# Substitutions in a minibinder against a bacterial 4'-phosphopantetheinyl transferase domain

Our target was a bacterial 4'-phosphopantetheinyl transferase domain-containing protein.

Target sequence: MPGKERTEALSRLARECVAASALKSNLAVGAFETDESGAPLPSNGVFWSLSHKPEYVAGVASAKEVGIDLERLKPVSHALFRRIVDETEALCFPGRDRTHIFFRVFTAKEAVLKKTGVGMRGLSKVKIQEVWDDRNLLVRYLDKKYQIEHFYFDGYLASVTKENLDIEWHFR

Starting binder: LPLIPYDRRGLREAREGRERRRAARGGEADPLLHVYLARYPPTTPEARRDAERLRNESEEEFLRRKGL

The predicted pose of the binder on its target:
């Protein structure tokens, strides 16, 4: 079970990031449990989200629902692009290359689905509403709007849902 | 526009943006959301192979990983 052990190690490191986030926010947490589908259950009433890849992990805790997604950037075909980004959404990113648009959109949609607890089944209903700058955009889902902030690092992109909160990014 | 690679610049820019918004509000701090990132170093041959698999992930593999 080598792949399973490594995934568990990444998940443990990501949970350490969640715990650090909770501590910094003065939120008391208990066990980090997931439901049957793997979605985070609140820890002592504290909401949390994590994401990991073989080289990097990300974690966040909040008094309110939160979602985070992390992906490694790589070239994207037109076919894959069109599965995730429709024509109206693409118009929100004038002058941007396909890889940039795809990963901003994909990780933002994933973060919203994680915040709302709806799995990939809801992906087609999550739409980019506005692009504010290279780090911020607005997503619409089921008549609600969600602010997303990105952080770019080492060929990766993290997206996190925020409301009117400011974000402080910590690199351990 | 090309993707901005990581260095301490990204952290500085985020901090500077936060300070500008606070100044625009007359100095009152908004609540912060603290996001932590960490590197999982590839200290074993297996970890290095996993990192290489992600770098070389096909679009079909990506779709399967995401359930699309």
């Amino acid at each position: 079970m080598p792949g399973k052990e490594r995934t568990e190690a990444l998940s443990r490191l990501a949970r350490e990031c969640v715990a650090a986030s909770a501590l910094k926010s003065n939120l008391a947490v208990g066990a980090f449990e997931t439901d049957e589908s793997g979605a985070p259950l609140p820890s002592n009433g504290v909401f949390w989200s994590l994401s990991h890849k073989p080289e990097y992990v990300a974690g966040v805790a909040s008094a309110k629902e939160v979602g985070i997604d992390l992906e490694r950037l790589k070239p994207v075909s037109h076919a894959l692009f069109r599965r995730i980004v429709d024509e109206t959404e693409a118009l929100c990113f004038p002058g941007r290359d396909r890889t940039h648009i795809f990963f901003r959109v994909f990780t933002a949609k994933e973060a919203v689905l994680k915040k709302t607890g709806v799995g990939m089944r809801g992906l087609s209903k999550v739409k980019i509403q506005e692009v504010w700058d290279d780090r911020n955009l607005l997503v619409r889902y089921l008549d609600k709007k969600y602010q997303i902030e990105h952080f770019y690092f080492d060929g990766y992109l993290a997206s996190v849902t925020k409301e009117n909160l400011d974000i402080e990014w910590h690199f351990r | 526009l090309p993707l901005i690679p990581y260095d301490r610049r990204g952290l500085r820019e985020a901090r500077e943006g936060r300070e500008r918004r606070r100044a625009a509000r007359g100095g009152e701090a908004d609540p912060l959301l603290h996001v932590y990132l960490a590197r999982y170093p590839p200290t074993t041959p297996e970890a290095r192979r996993d990192a290489e698999r992600l770098r070389n992930e096909s679009e079909e593999e990506f779709l399967r990983r995401k359930g699309l």

Every structure and every verdict on binding here came from a computed prediction, and none from a measurement.

## Leu33Phe

We began on the binder's strand with Leu33Phe. The leucine lay against the target's Val60, Leu165 and Ile167, and its backbone paired with Asp166 and Glu168.

The modelled interface held level, so the starting binder remained the template, meaning the best design so far. Phenylalanine kept the backbone pairing and traded the target's Val60 for Ser62 and Lys162, apparently an even exchange.

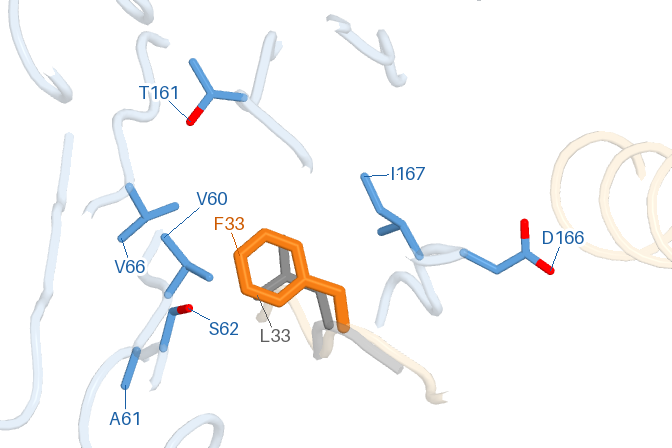
Leu33Phe near the target's Val60, Ser62 and Ile167, with the old side chain gray, the new one orange and target residues blue. In every panel, a dashed line is a polar contact in that particular model; the text follows the consensus of the predictions, so the two can differ.

## Leu54Ile

In the binder's second helix, Leu54Ile reshaped a side chain that touched the target's Lys53, Pro54 and Arg72.

There was no real change in the modelled interface, and the template stood. Isoleucine reached only Pro54, which suggested that the other contacts had contributed little.

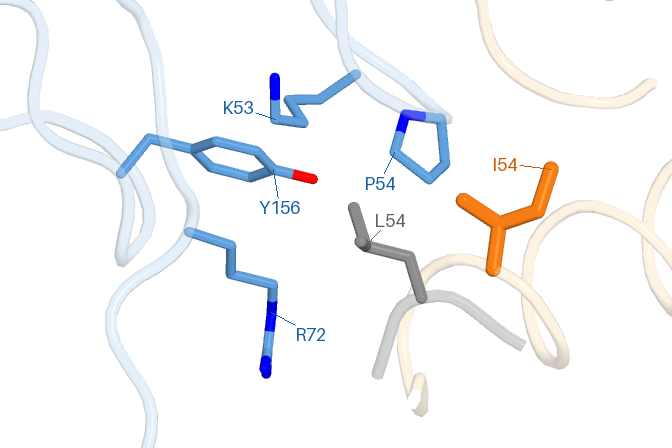
Leu54Ile beside the target's Lys53, Pro54 and Arg72.

## Tyr6Ile

Over in the first helix, Tyr6Ile removed a ring that rested on the target's Asp154.

The modelled interface stayed much as it was, and we kept the tyrosine. Isoleucine found no lasting partner on the target, so the ring had probably carried little weight.

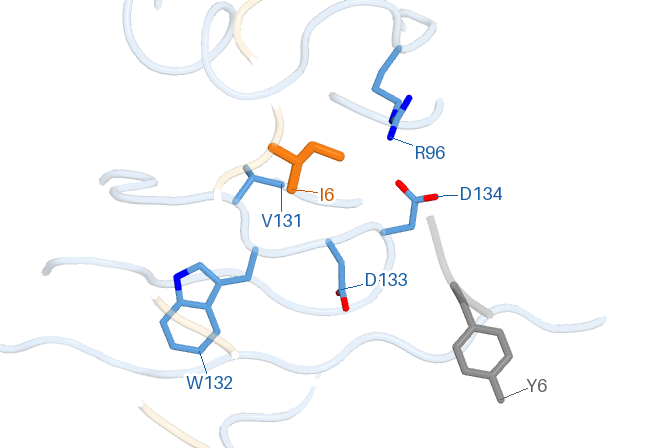
Tyr6Ile, with the old binder laid onto the new pose, near the target's Arg96, Trp132 and Asp134.

## Asn56Asp

Asn56Asp put a negative charge in the second helix, where asparagine only grazed the target's Lys74.

This left the modelled interface essentially unchanged and was not adopted. You might have expected a salt bridge to the lysine, but the aspartate made no persistent contact with the target.

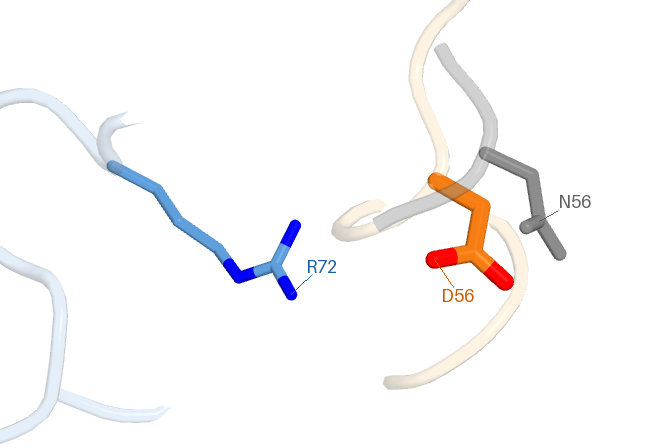
Asn56Asp shown with the target's Arg72.

## Tyr40Val

Tyr40Val shrank a residue in the loop after the binder's strand. The tyrosine leaned on the target's helical Ala9, Leu10 and Leu13, with a backbone hydrogen bond to Glu55.

The modelled interface improved greatly, and this design became the template. Valine gave up Ala9 but kept both leucines and the backbone bond, and it now also lay against the target's Glu55, Tyr56 and Val57. A compact, branched hydrophobic group probably fitted between the target's helix and strand more comfortably than a long aromatic one.

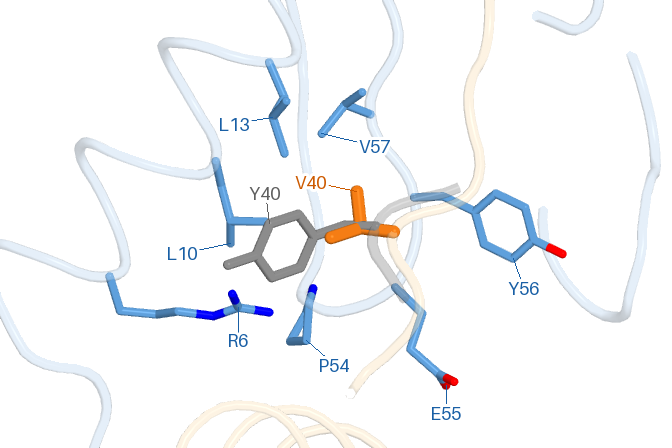
Tyr40Val among the target's Leu10, Leu13, Glu55 and Val57.

## Arg55Tyr

With Val40 in place, we came to Arg55Tyr in the second helix. The arginine formed a salt bridge with the target's Glu55 and lay alongside its Arg72.

Here the modelled interface deteriorated, so arginine stayed. Tyrosine still touched Arg72 and gained a backbone hydrogen bond to the target's Lys74, but that seemingly could not repay the lost charge pair.

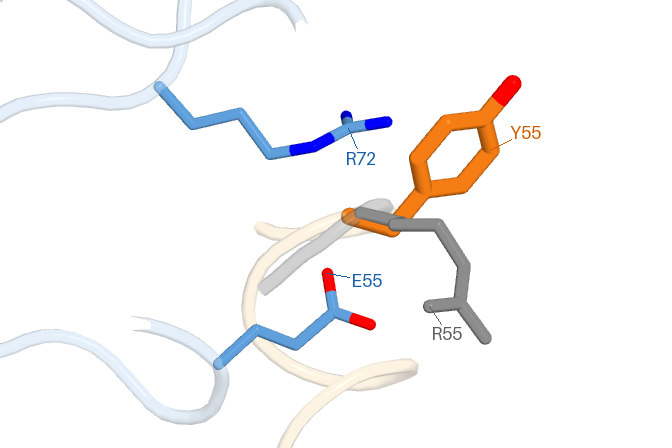
Arg55Tyr with the target's Glu55 and Arg72.

## Asp50Glu

What about the same charge on a longer side chain? Asp50Glu extended a second-helix residue that made a salt bridge with the target's Arg6 and touched Pro54.

The modelled interface deteriorated, and the substitution was dropped. Glutamate lost both partners and settled against the target's Gly3. The extra methylene likely put the carboxylate out of position for the arginine.

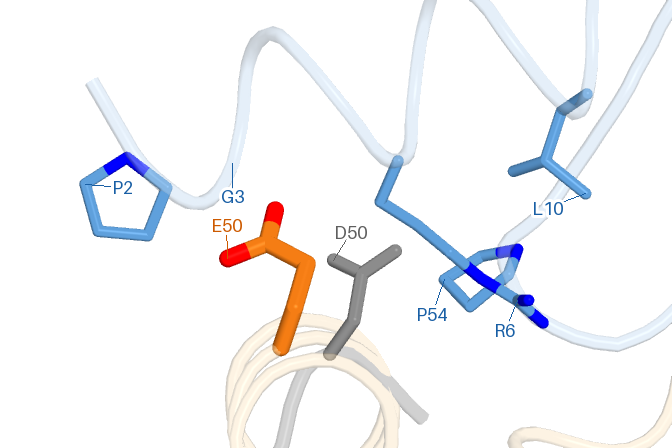
Asp50Glu near the target's Gly3, Arg6 and Pro54.

## Gly10Met and Tyr36Phe

This design combined Gly10Met in the first helix with Tyr36Phe on the strand. The glycine hardly reached the target's Glu130 and Trp132, while the tyrosine sat among its Cys17, Ala20, Ser21, Lys24, His170 and Arg172.

Together they made no appreciable difference to the modelled interface, and neither was retained. Phenylalanine reproduced the tyrosine's contacts, and methionine reached the target's Arg135 and Phe151. The binder's N-terminus meanwhile let go of the target's Pro94 and Arg96, so gains and losses may have cancelled.

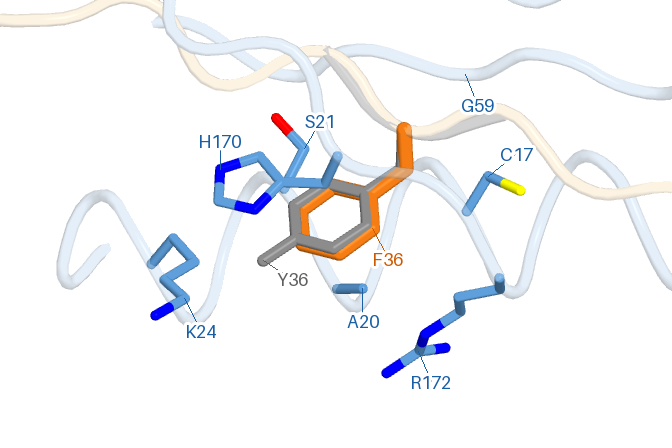
Tyr36Phe among the target's Cys17, Ala20, Ser21 and His170.

## Ala51Val

Back in the second helix, Ala51Val enlarged a side chain that touched the target's Glu55.

The modelled interface neither improved nor deteriorated, and alanine remained. Valine additionally reached the target's Pro54, a reminder that an extra contact need not raise predicted affinity.

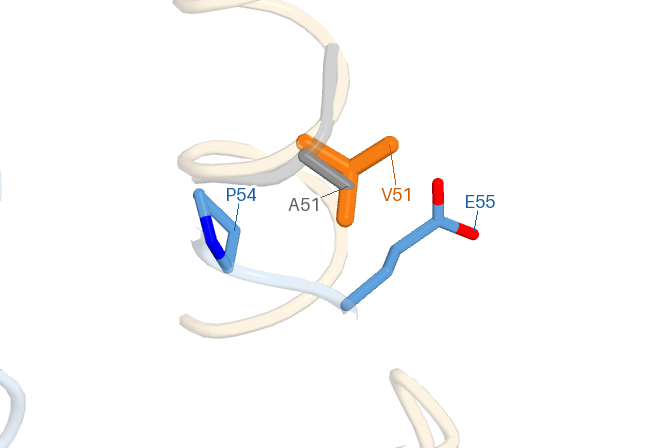
Ala51Val beside the target's Pro54 and Glu55.

## Asp7Glu and Lys66Thr

Next, Asp7Glu in the first helix came with Lys66Thr in the third. The aspartate merely brushed the target's Val131 and Trp132. The lysine formed salt bridges with the target's Asp69, Glu71 and Glu110 and touched Phe106, but also sat near the positive Lys53.

With this pair the modelled interface improved, and both entered the template. Glutamate hydrogen-bonded to the target's Tyr56 and lay against Phe171, although it approached the negative Asp154. Threonine kept only Phe106. The new hydrogen bond, relief of repulsion from Lys53, or both may have outweighed the lost salt bridges; no design separated the two substitutions.

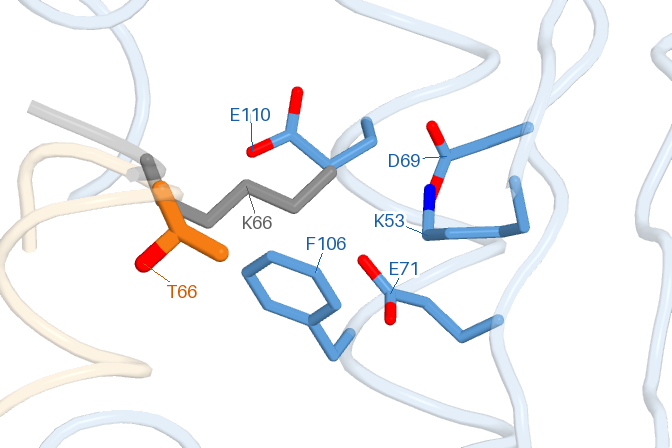
Lys66Thr with the target's Lys53, Asp69, Glu71, Phe106 and Glu110.

## Glu46Asp

Glu46Asp shortened a second-helix acid that had only glancing contact with the target's Gly3 and Arg6.

The modelled interface was about the same, so the template kept glutamate. Aspartate held on to nothing on the target, as one might expect at a peripheral position.

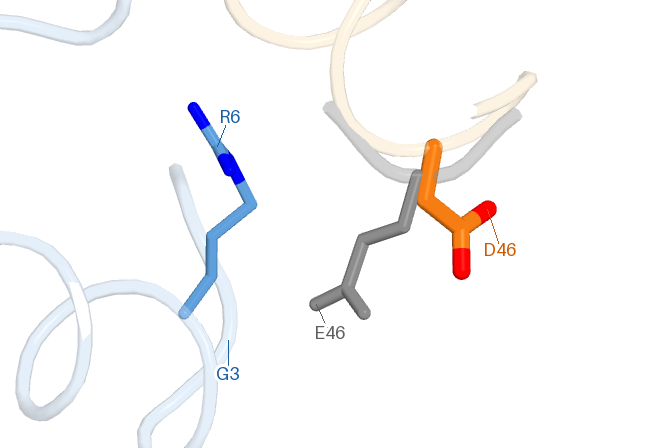
Glu46Asp near the target's Gly3 and Arg6.

## Val35Asn and Phe62Trp

Val35Asn on the strand was paired with Phe62Trp in the third helix. The valine nestled among the target's Val60, Val160, Ile167 and Trp169, and the phenylalanine among its Lys74, Leu80, Phe102, Phe103 and Phe106.

The modelled interface deteriorated sharply, and both were discarded. Asparagine preserved the backbone pairing but lost Val60 and Ile167, while tryptophan lost Lys74 and Phe103. A polar amide in greasy surroundings and an oversized ring were both plausible causes, and we could not divide the blame.

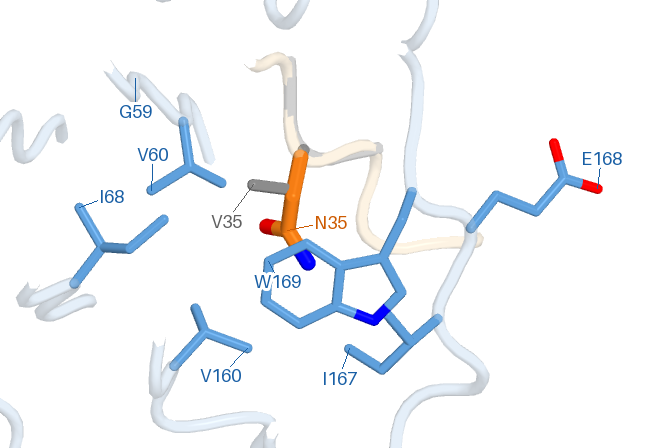
Val35Asn among the target's Val60, Val160, Ile167 and Trp169.

## Asp50Lys

Asp50Lys reversed the charge of the binder residue that paired with the target's Arg6 and touched Pro54.

The result was a deterioration of the modelled interface, leaving aspartate in place. Lysine touched both residues but could not form the salt bridge. Glutamate had lost that bridge too, so the position appeared to need both a negative charge and a short reach.

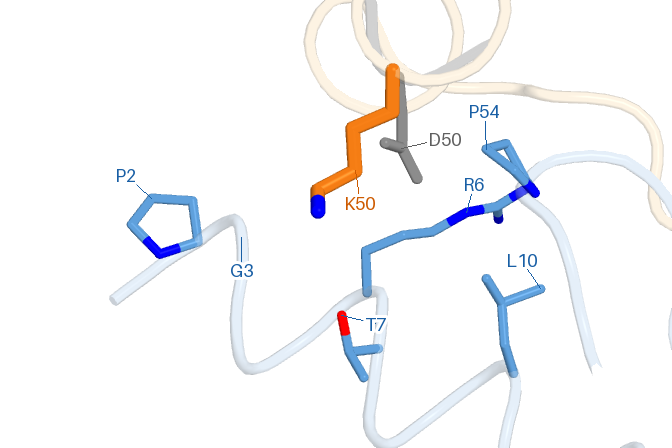
Asp50Lys beside the target's Arg6 and Pro54.

## Phe62Tyr

Phe62Tyr, made alone, added a hydroxyl to the ring that sat by the target's Lys74 and its hydrophobic cluster of Leu80, Phe102, Phe103 and Phe106.

The modelled interface deteriorated, and phenylalanine stayed. Tyrosine remained in the cluster but no longer met Lys74 or Phe106. A hydroxyl is costly to bury without a hydrogen-bonding partner, which may explain the result.

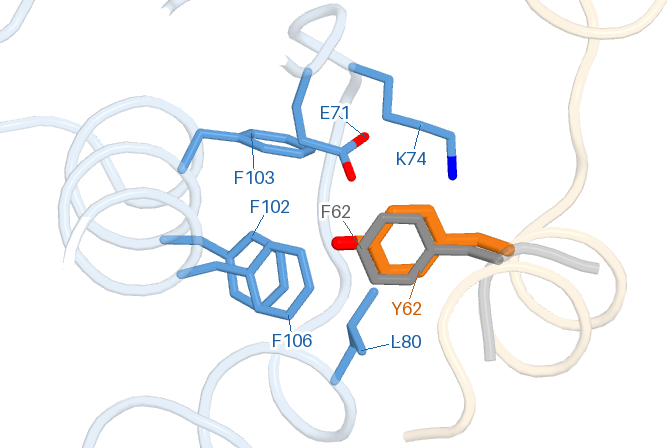
Phe62Tyr with the target's Leu80, Phe102, Phe103 and Phe106.

## Asp30Leu

In the loop leading into the binder's strand, Asp30Leu replaced an acid that lay against the target's Asp166.

This time the modelled interface improved, and Leu30 joined the template. Leucine still touched Asp166 and also reached the target's Leu165. The likely benefit was twofold: repulsion between neighbouring acids disappeared, and a hydrophobic contact took its place.

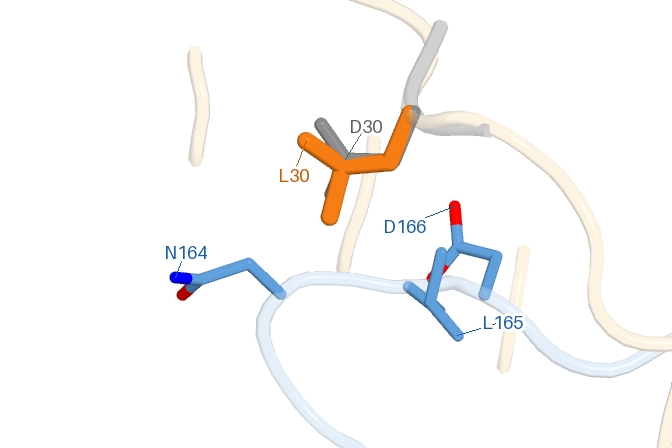
Asp30Leu beside the target's Leu165 and Asp166.

## Tyr36Phe

Tyr36Phe then returned on its own. The tyrosine lay between the target's helix, at Cys17, Ala20, Ser21 and Lys24, and its His170 and Arg172.

The modelled interface held steady, and the template was unchanged. Every contact survived, including the backbone hydrogen bond to the target's Gly59, so the hydroxyl seemed dispensable here.

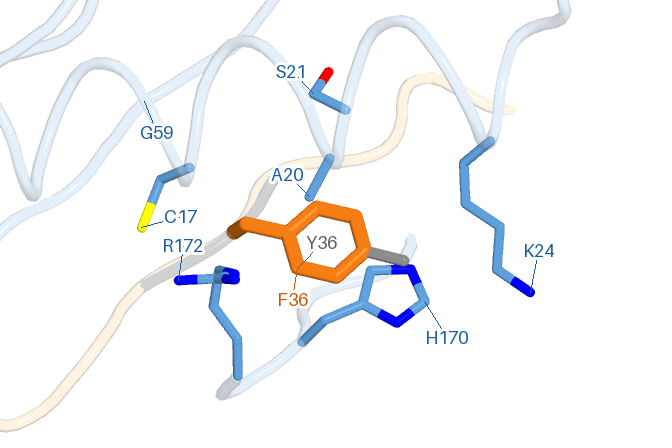
Tyr36Phe with the target's Cys17, Lys24, Gly59 and Arg172.

## Ala14Gln and Phe62Met

Another design joined Ala14Gln in the first helix to Phe62Met. The alanine touched the target's Phe151, and the phenylalanine occupied the target's cluster around Leu80 and Phe102.

A large deterioration of the modelled interface followed, and neither was kept. Glutamine gained hydrogen bonds to the target's Arg135, Glu149 and the backbone of His150, but the binder's Arg20 now sat near the like-charged Arg135. Methionine lost the target's Lys74 and Leu80. Losing the rigid ring was a reasonable suspect, given how tyrosine had fared there, although the glutamine could have contributed.

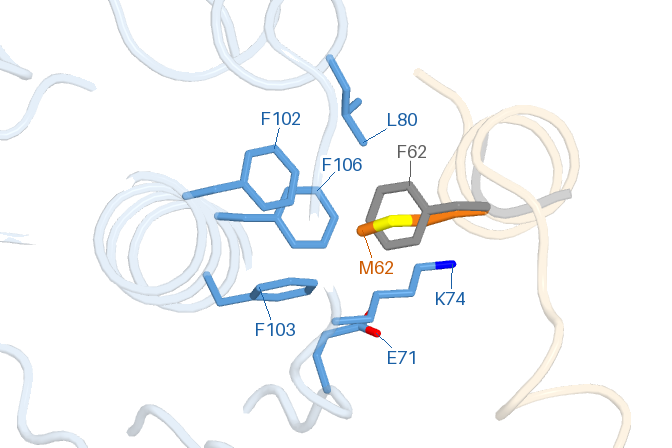
Phe62Met among the target's Lys74, Leu80, Phe102 and Phe106.

## Leu54Tyr

Leu54Tyr placed a ring where the binder's leucine met the target's Lys53, Pro54 and Arg72.

The modelled interface came out level, so leucine stayed. Tyrosine kept those neighbours, reached the target's Tyr156, and hydrogen-bonded to Glu71 and the backbone of Arg72. The binder's Phe62, however, slipped away from the target's Lys74 and Phe103. As with isoleucine, the contacts at position 54 were a poor guide to the outcome.

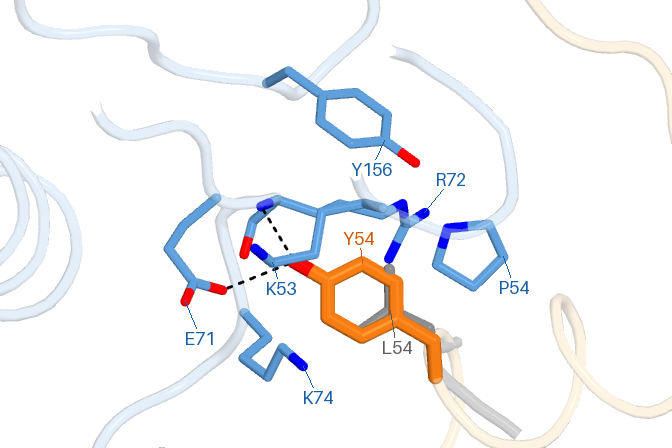
Leu54Tyr with the target's Pro54, Glu71, Arg72 and Tyr156.

## Leu68Tyr

At the binder's C-terminus, Leu68Tyr replaced a residue that touched the target's Ile84, Phe106 and Met120 and made a backbone hydrogen bond to Arg83.

Little changed in the modelled interface overall, and the substitution was not carried forward. Tyrosine exchanged all those partners for the target's Leu123, suggesting that the chain end could settle in more than one way.

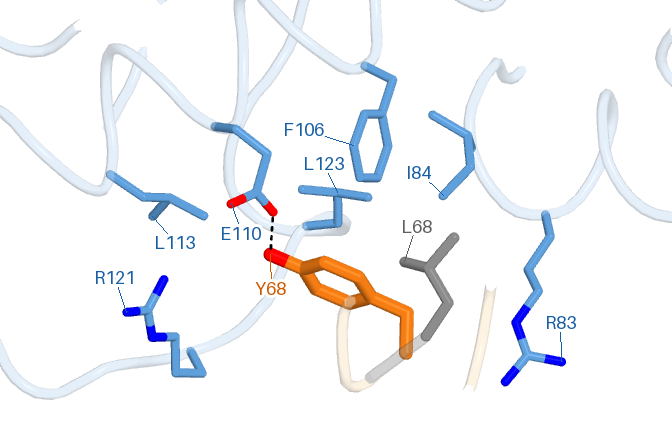
Leu68Tyr near the target's Arg83, Ile84, Phe106 and Leu123.

## Tyr40Val, Asp7Glu, Lys66Thr and Asp30Leu together

The best design overall was the template carrying these four substitutions, and its modelled interface had improved greatly over the start.

Final binder: LPLIPYERRGLREAREGRERRRAARGGEALPLLHVYLARVPPTTPEARRDAERLRNESEEEFLRRTGL

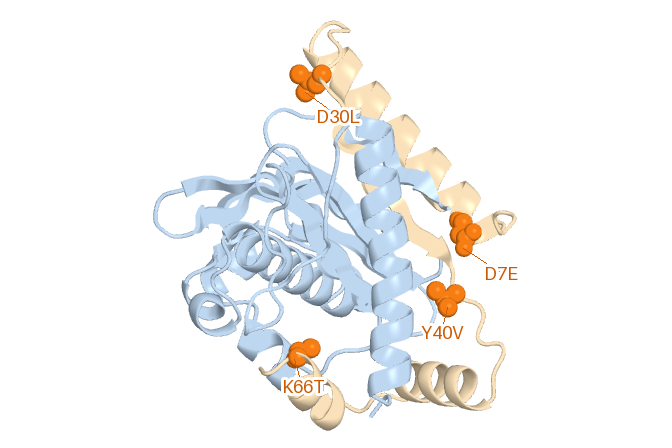
The whole final complex, with the target pale blue, the binder pale orange and side chains that differ from the start as orange spheres.

So what did this target want? In the confidently predicted final complex, the binder's strand paired through its backbone with the target on both sides, along Glu55 to Gly59 and along Asp166 to Arg172. The binder's Leu33, Val35 and Leu37 covered hydrophobic surface, and either tyrosine or phenylalanine served at position 36. At the ends of that strand, the predictions favored a compact valine at 40 and a leucine over an acid at 30.

On the binder's helices, they favored a short acid at 50 for the target's Arg6, arginine at 55 for its Glu55, and phenylalanine at 62 for the cluster around its Phe102. Glu7 and Thr66 in the binder were favored as a pair. Binder positions 6, 33, 46, 51, 54, 56 and 68 tolerated what was tried without benefiting.

The predictions argued against a bulky ring at binder position 40, an acid facing the target's Asp166, and breaking the salt bridges at 50 or 55. Every design that replaced the binder's Phe62 deteriorated, and a polar residue at 35 was suspect, though never tested alone.